Researcher: This site on the Activator of Hsp90 ATPase 1 family protein from Beijerinckiaceae mixes greasy side chains with charges and glycine-rich loops. How can a nanobody cover the hydrophobic surface while satisfying the polar groups?

The target is: MTDVAGERSIVVEGMLIQRPELVWRVLTEADLIARWFMPNDFEAEPGQTFTFRSGPVGDWDGLSQGEVLEAEPYWRLRYSWRGGSHNLPGFGRYIDTVLTWTLSPLPNGTHVRLEHSGFTDDSAPVFEIMNSENGWQAVINRFAKVVNEVAEDE

The starting nanobody, numbered sequentially along its chain, is: DVQLVESGGGLVQAGGSLRLSCAASGFTSNPPLMYWGRQAPGKGREWVSGIIGSSGRAYYADSVKGRFTISRDNAKNTLYLQMNNLKPEDTALYYCARLGDLMLGEQYWGQGTQVTVSS

This is the structural model for those sequences.
């Protein structure tokens, strides 16, 4: 549990039959990230900054930014994620959050855990959407599909 | 095939009311978010009101709060915007939008319906 004094987290998990090395590629390579998440210039190196691009909403141009905090191959990826607009009362509302991806090897594959932390009362509308069946759960399902596709192509 | 069609616009005097509709077809699941935007001549797009698919919670821009009400009818797959106490500055092309995917930025837009408020 990562809910501390006015902050909330979203946790989603998944099981994959592929090895952590392949899962890590899909998690960290910009072209593969774009297939399950967003167009981007991500590089999995601590201190690197990056931009994710989604569609515009109101006065928000759809761009969000982050910085890689941890990148331990085949195990841990953490990065900040900041974006949105303080002028939007609902979806697209500004967030200043952290994503933590943890990969754990299993005898028959890889366990994947995502924690998206740092939501406050101010960002509650974004938390609600991201915590719904159409949010991170849908994204994790799509992530798994891309991992399977890459495995079949190789 | 995915389609959003707005209707209900027109010419109305200041202080009047209109109800906009947005009929959706071709979608296989409930959207995570539906919203109304507007664009006045020579101005940028403005977010007006949105409704979250899972909770039904509604949000409004400050400029319309208390005057506009967003709602939906899931049986008819239709989004509504009730606009009361209309002002000349509400004149714009009103369009509905629906997110297909939150992360990929997949959005679907209608062509819009014109609302003109005369003083």
């Amino acid at each position: 549990m990562t809910d501390v004094a006015g902050e909330r987290s979203i946790v989603v998990e998944g099981m994959l039959i592929q090895r952590p090395e392949l899962v890590w590629r899909v998690l960290t390579e910009a072209d593969l990230i774009a297939r399950w998440f967003m167009p981007n210039d991500f590089e999995a190196e601590p201190g690197q900054t990056f931009t994710f691009r989604s569609g515009p909403v109101g006065d928000w141009d759809g761009l969000s930014q982050g910085e890689v905090l941890e990148a331990e191959p085949y195990w841990r990826l953490r990065y900040s994620w900041r974006g949105g607009s303080h002028n939007l009362p609902g979806f697209g509302r500004y967030i200043d959050t952290v994503l933590t991806w943890t990969l754990s090897p299993l005898p028959n594959g890889t366990h994947v855990r995502l924690e998206h932390s740092g939501f406050t009362d101010d960002s509650a509308p974004v938390f609600e959407i991201m915590n719904s069946e159409n949010g991170w759960q849908a994204v994790i399902n799509r992530f798994a599909k891309v991992v399977n596709e890459v495995a079949e192509d190789e | 095939d995915v389609q959003l069609v707005e209707s209900g616009g027109g010419l109305v005097q200041a202080g009047g009311s209109l109800r906009l509709s947005c009929a959706a077809s071709g979608f296989t699941s409930n959207p995570p978010l539906m919203y109304w935007g507007r664009q006045a001549p020579g101005k940028g797009r403005e977010w007006v009101s949105g409704i979250i698919g899972s909770s039904g919670r509604a949000y409004y821009a400050d400029s319309v709060k208390g005057r506009f009400t967003i709602s939906r009818d899931n049986a008819k797959n239709t989004l509504y915007l009730q606009m009361n106490n209309l002002k000349p500055e509400d004149t714009a092309l009103y369009y509905c939008a629906r997110l297909g995917d939150l992360m990929l930025g997949e959005q679907y837009w209608g062509q819009g319906t014109q609302v003109t408020v005369s003083s």

Modeller: The structures and binding effects in my answers are all predicted rather than measured. Each step modifies the baseline, the best design so far.

Researcher: Where does I52L+L102F+L104R land relative to the start?

Modeller: Above it in the predictions, so it becomes the baseline. In CDR2, Leu52 adds target Pro125. In CDR3, Phe102 trades target Phe91 for Met130, Asn134 and Gly135. Arg104 hydrogen-bonds to the target backbone at Arg35 instead of Phe37, but sits near the like-charged Arg142. No single substitution can take the credit.

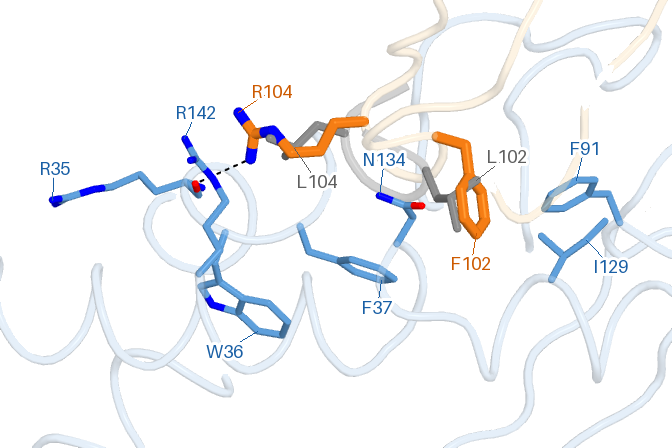
L102F+L104R near target Arg35, Ile129 and Arg142, with old side chains gray, new ones orange and target residues blue. The close-ups each come from a single predicted structure, whose polar contacts are dashed; only those that persist from model to model count as bonds in the text.

Researcher: Is Y35F+L52F+S55Y a gain or a loss?

Modeller: A large predicted loss, with no reliable placement of the binder. Ser55's side-chain hydrogen bond to target Glu128 may matter, or the two added rings may crowd CDR2.

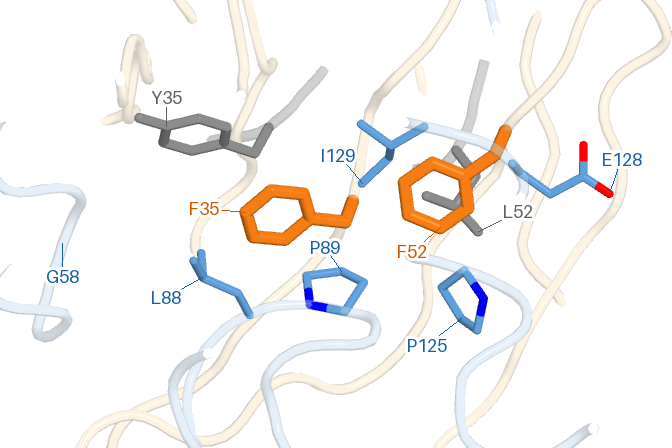
L52F+Y35F with target Gly58, Pro125 and Ile129.

Researcher: Say whether L52W+F102I+M103L raises binding.

Modeller: It doesn't; predicted binding falls sharply, again without a trustworthy complex. All three residues stay hydrophobic, so shape probably matters as well as greasiness.

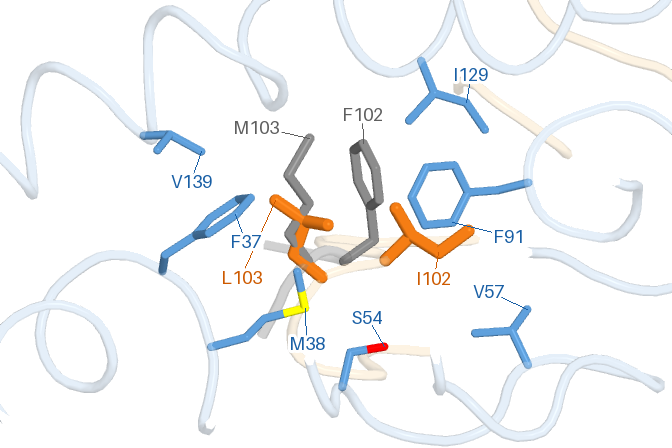
M103L+F102I with target Phe37, Ile129 and Val139.

Researcher: Is binding preserved, improved or reduced following S29I+Q107A?

Modeller: Reduced, as modelled. Ser29 grazes target Glu133 and Asn134, and Gln107 grazes target Pro56 and Val57; neither replacement keeps a lasting contact. Binder Phe102 also loses some packing, which may contribute.

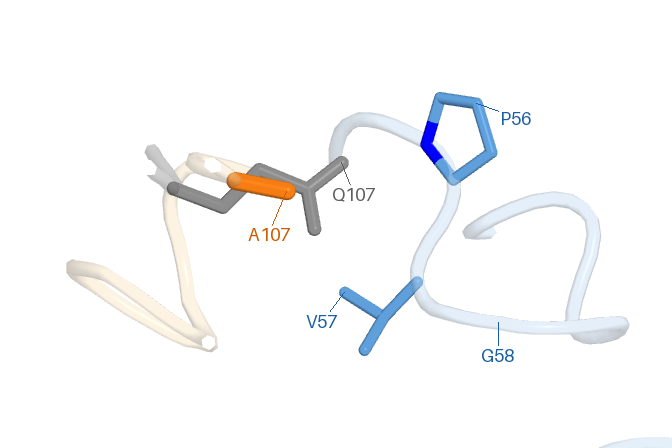
Q107A beside target Pro56, Val57 and Gly58.

Researcher: Does M103F damage the interface?

Modeller: No, it is predicted to benefit binding and joins the baseline. Like the methionine, Phe103 lies against target Phe37, Met38, Met130, Gly135, Trp136 and Val139, but a rigid ring probably fills this hydrophobic pocket better. Neighbouring Phe102 also reaches target Trp60 and exchanges packing at Asn134 and Gly135 for a backbone hydrogen bond with Asn134.

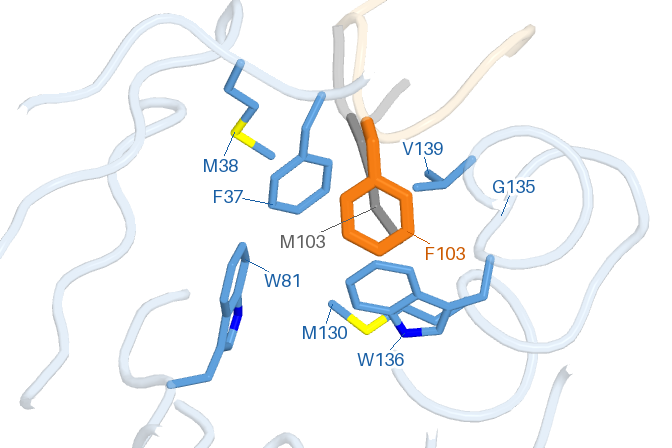
M103F among target Phe37, Met38, Trp136 and Val139.

Researcher: Where does G100S+D101T land relative to the baseline?

Modeller: Far below it, by prediction. Ser100 makes a backbone hydrogen bond to target Asn134, but Thr101 loses the aspartate's salt bridge with target Arg142. That charge may be especially useful with binder Arg104 nearby, though neither substitution is isolated.

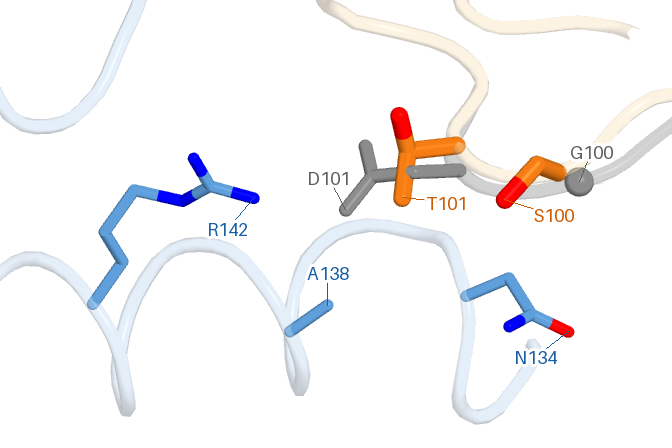
D101T+G100S near target Asn134 and Arg142.

Researcher: Is F102I+F103S a gain or a loss?

Modeller: A heavy computed loss, and the binder shifts. Ile102 keeps only target Met130. Ser103 gains a backbone hydrogen bond but touches just target Phe37 and Val139, likely leaving the pocket underfilled.

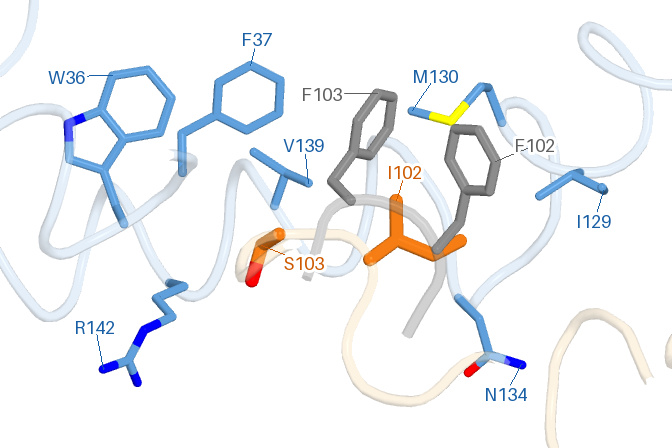
F103S+F102I near target Phe37, Met130 and Val139.

Researcher: Say whether R104Q+G105Q raises binding.

Modeller: It doesn't; it greatly lowers predicted binding. Gln104 removes the like-charge pairing with target Arg142, and both glutamines hydrogen-bond to target backbone. However, binder Leu99 and Phe102 lose target Val57 and Trp60, respectively. Perhaps the loop needs glycine's flexibility to seat them.

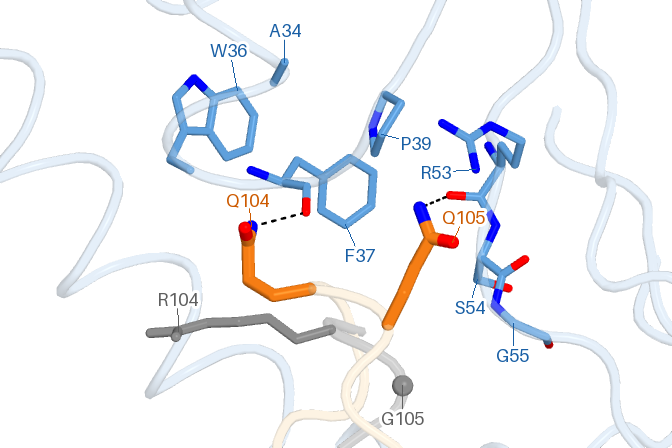
R104Q+G105Q near target Phe37, Arg53 and Gly55.

Researcher: Is binding preserved, improved or reduced following S29F+L52I?

Modeller: About preserved in the predictions, so the baseline stays. Position 29 has no lasting contact either way. Ile52 trades target Ile129 for Phe91, and CDR2 loses backbone hydrogen bonds to target Glu128. Binder Leu99 picks up Ile129, possibly compensating.

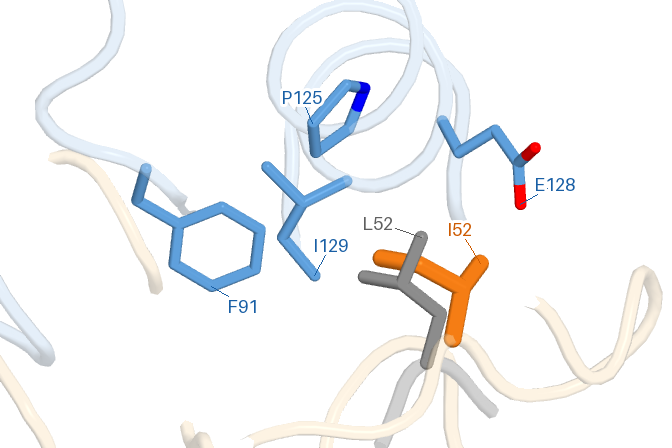
L52I among target Phe91, Pro125, Glu128 and Ile129.

Researcher: Does P32S+F102Y+Q107A damage the interface?

Modeller: Yes, binding is expected to suffer. Ser32 gains hydrogen bonds to target Asn134, but Tyr102 loses target Val57 and Trp60, and Ala107 cannot make glutamine's hydrogen bond to the target's Pro56 backbone. The losses apparently dominate.

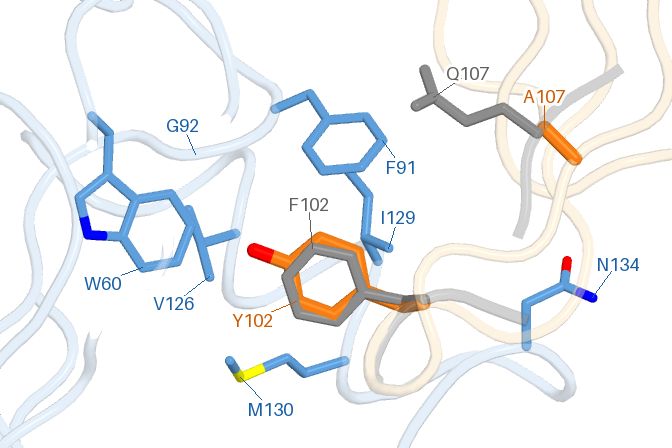
F102Y+Q107A with target Trp60, Phe91 and Asn134.

Researcher: Where does N30S+L33I land?

Modeller: Above the baseline, as computed, and both CDR1 substitutions carry forward. Where Asn30 only brushes target Asn134, Ser30 hydrogen-bonds to target Glu133. Ile33 keeps leucine's contact with target Ile129. Binder Pro32 disengages, while Tyr35 and Leu52 gain target Phe91 and binder Tyr59 bonds to target Glu128, so the benefit may be partly indirect.

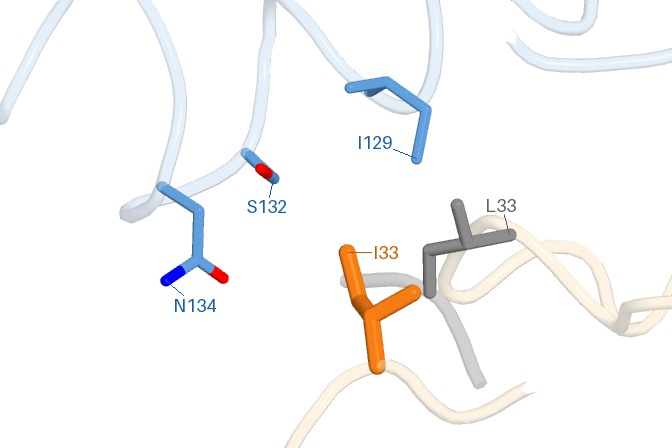
L33I near target Ile129 and Asn134, with the old binder laid onto the new pose.

Researcher: Is F102H a gain or a loss?

Modeller: A large predicted loss. His102 retains target Phe91 and Ile129 but loses Val57, Trp60, Met130 and the backbone bond with Asn134. Its smaller, more polar ring seems poorly suited to these hydrophobic surroundings.

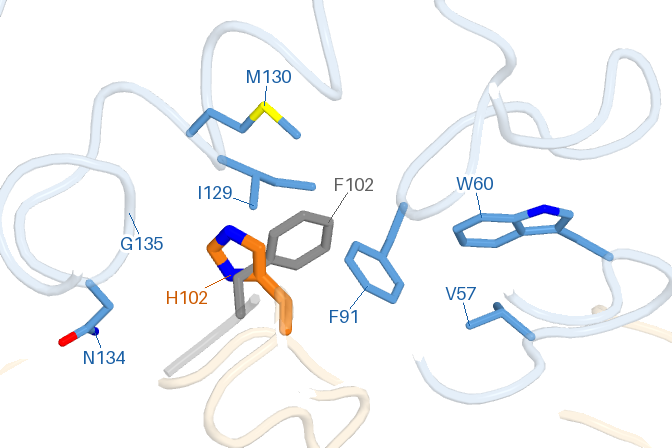
F102H among target Val57, Trp60, Phe91 and Met130.

Researcher: Say whether P32S+F102Y+Q107A raises binding on this newer baseline.

Modeller: It doesn't; modelled binding drops steeply. Ser32 now merely skims target Asn134. Tyr102 gains target Val126 and a hydrogen bond to the Gly92 backbone, but forfeits Val57 and Trp60. Ala107 releases the target loop from Pro56 to Gly58, and binder Ser30 loses its hydrogen bond, possibly deepening the cost.

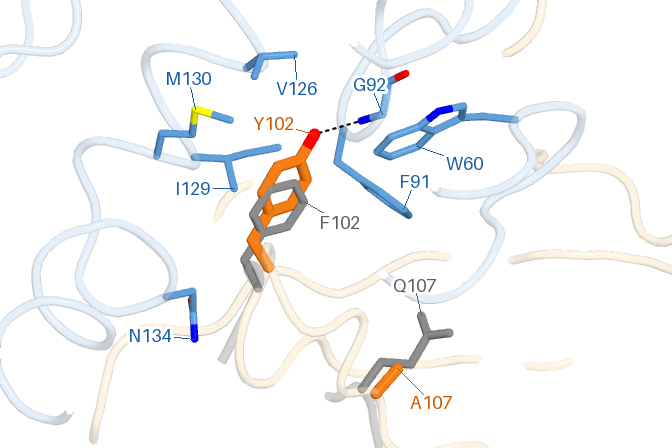
F102Y+Q107A with target Trp60, Gly92 and Val126.

Researcher: Is binding preserved, improved or reduced following G100V+F102Y+Q107N?

Modeller: Reduced, by prediction. Val100 keeps glycine's backbone bond to target Asn134, and Tyr102 makes the same trade as before. Asn107, one carbon shorter than glutamine, loses the bonds to target Pro56 and Gly58, perhaps for lack of reach.

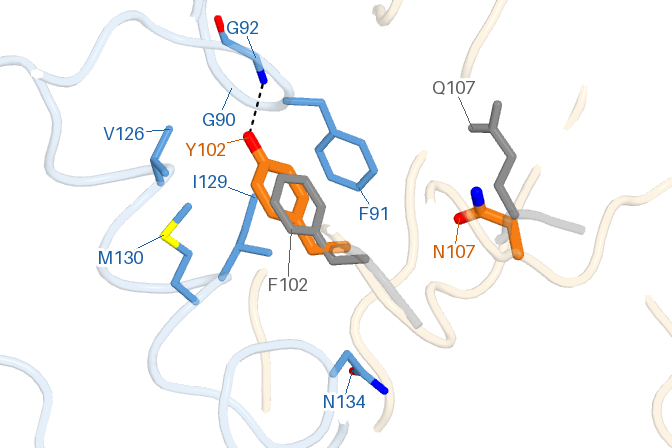
F102Y+Q107N with target Phe91, Gly92 and Asn134.

Researcher: Does L52V+F102W damage the interface?

Modeller: Yes, predicted binding suffers badly. The shorter Val52 gains target Glu128 but loses Gly90, Phe91 and Pro125. Trp102 keeps only target Phe91 and Met130, suggesting that the larger ring fits awkwardly. Either could be responsible.

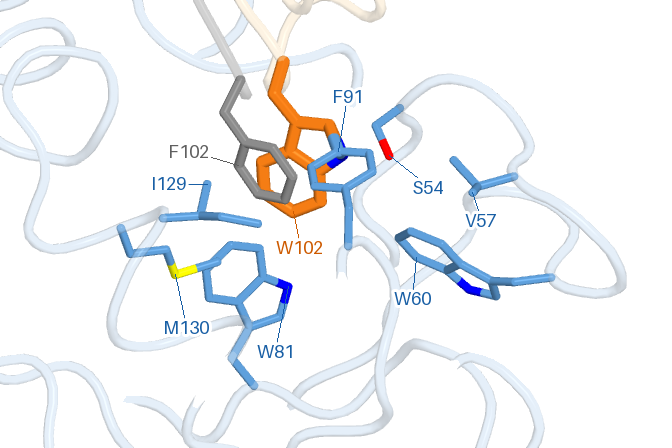
F102W among target Trp60, Phe91 and Met130.

Researcher: Where does F102Y+Q107A land?

Modeller: Far below the baseline, as modelled. Tyr102 again bonds to target Gly92 while losing Val57 and Trp60, and Ala107 gives up glutamine's loop contacts. Binder Trp47 also leaves target Gly58, Asp59 and Gly90. One new hydrogen bond seemingly cannot repay all that.

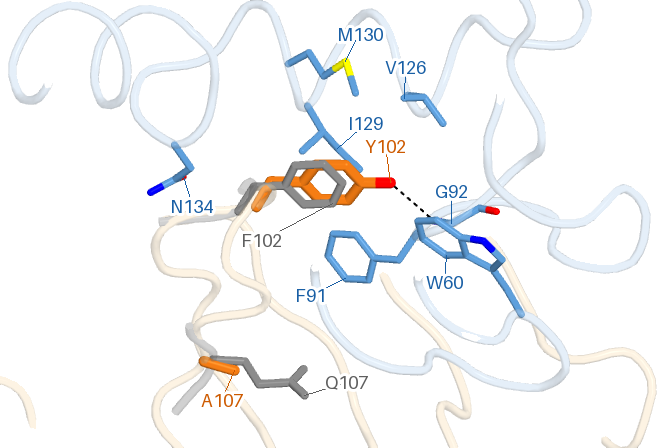
F102Y+Q107A with target Trp60, Phe91 and Gly92.

Researcher: Which design is best overall?

Modeller: The one carrying N30S+L33I+I52L+L102F+M103F+L104R. It is predicted to bind far better than the start, with a confidently modelled interface.

Its sequence is: DVQLVESGGGLVQAGGSLRLSCAASGFTSSPPIMYWGRQAPGKGREWVSGILGSSGRAYYADSVKGRFTISRDNAKNTLYLQMNNLKPEDTALYYCARLGDFFRGEQYWGQGTQVTVSS

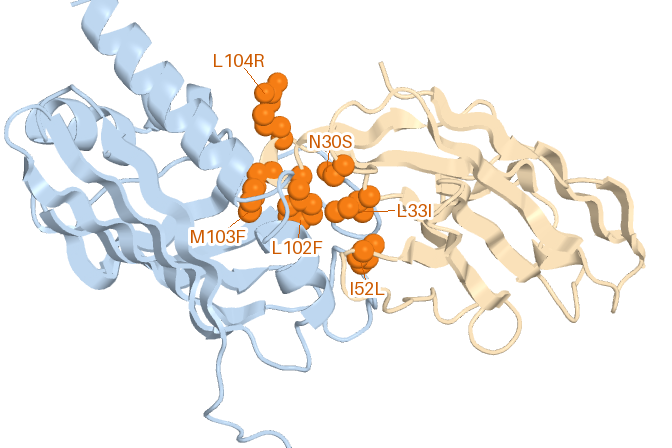
The final complex, target pale blue and binder pale orange, with side chains that differ from the start as orange spheres.

Researcher: What does this target want from a binder?

Modeller: The predictions favor two adjacent phenylalanines, each supported by a single-substitution comparison. Binder Phe102 spans target Val57, Trp60, Phe91, Ile129 and Met130, while binder Phe103 occupies the pocket around target Phe37, Trp136 and Val139. Medium aliphatic side chains at binder positions 33 and 52 extend the packing, alongside its aromatic Tyr35 and Trp47.

Around that core, they favor hydrogen-bond donors: binder Ser30 for target Glu133, binder Ser55 and Tyr59 for target Glu128, and binder Gln107 for the target backbone at Pro56 and Gly58. The binder's Asp101 and Gly105 also look worth keeping, although the evidence outside the core comes only from contacts and combined substitutions.

They disfavor histidine at binder position 102 and, less certainly, tyrosine, tryptophan or isoleucine there, large rings at 52, serine at 103 and shorter side chains at 107. Extra hydrogen bonds tend to be a poor bargain here when they cost core packing.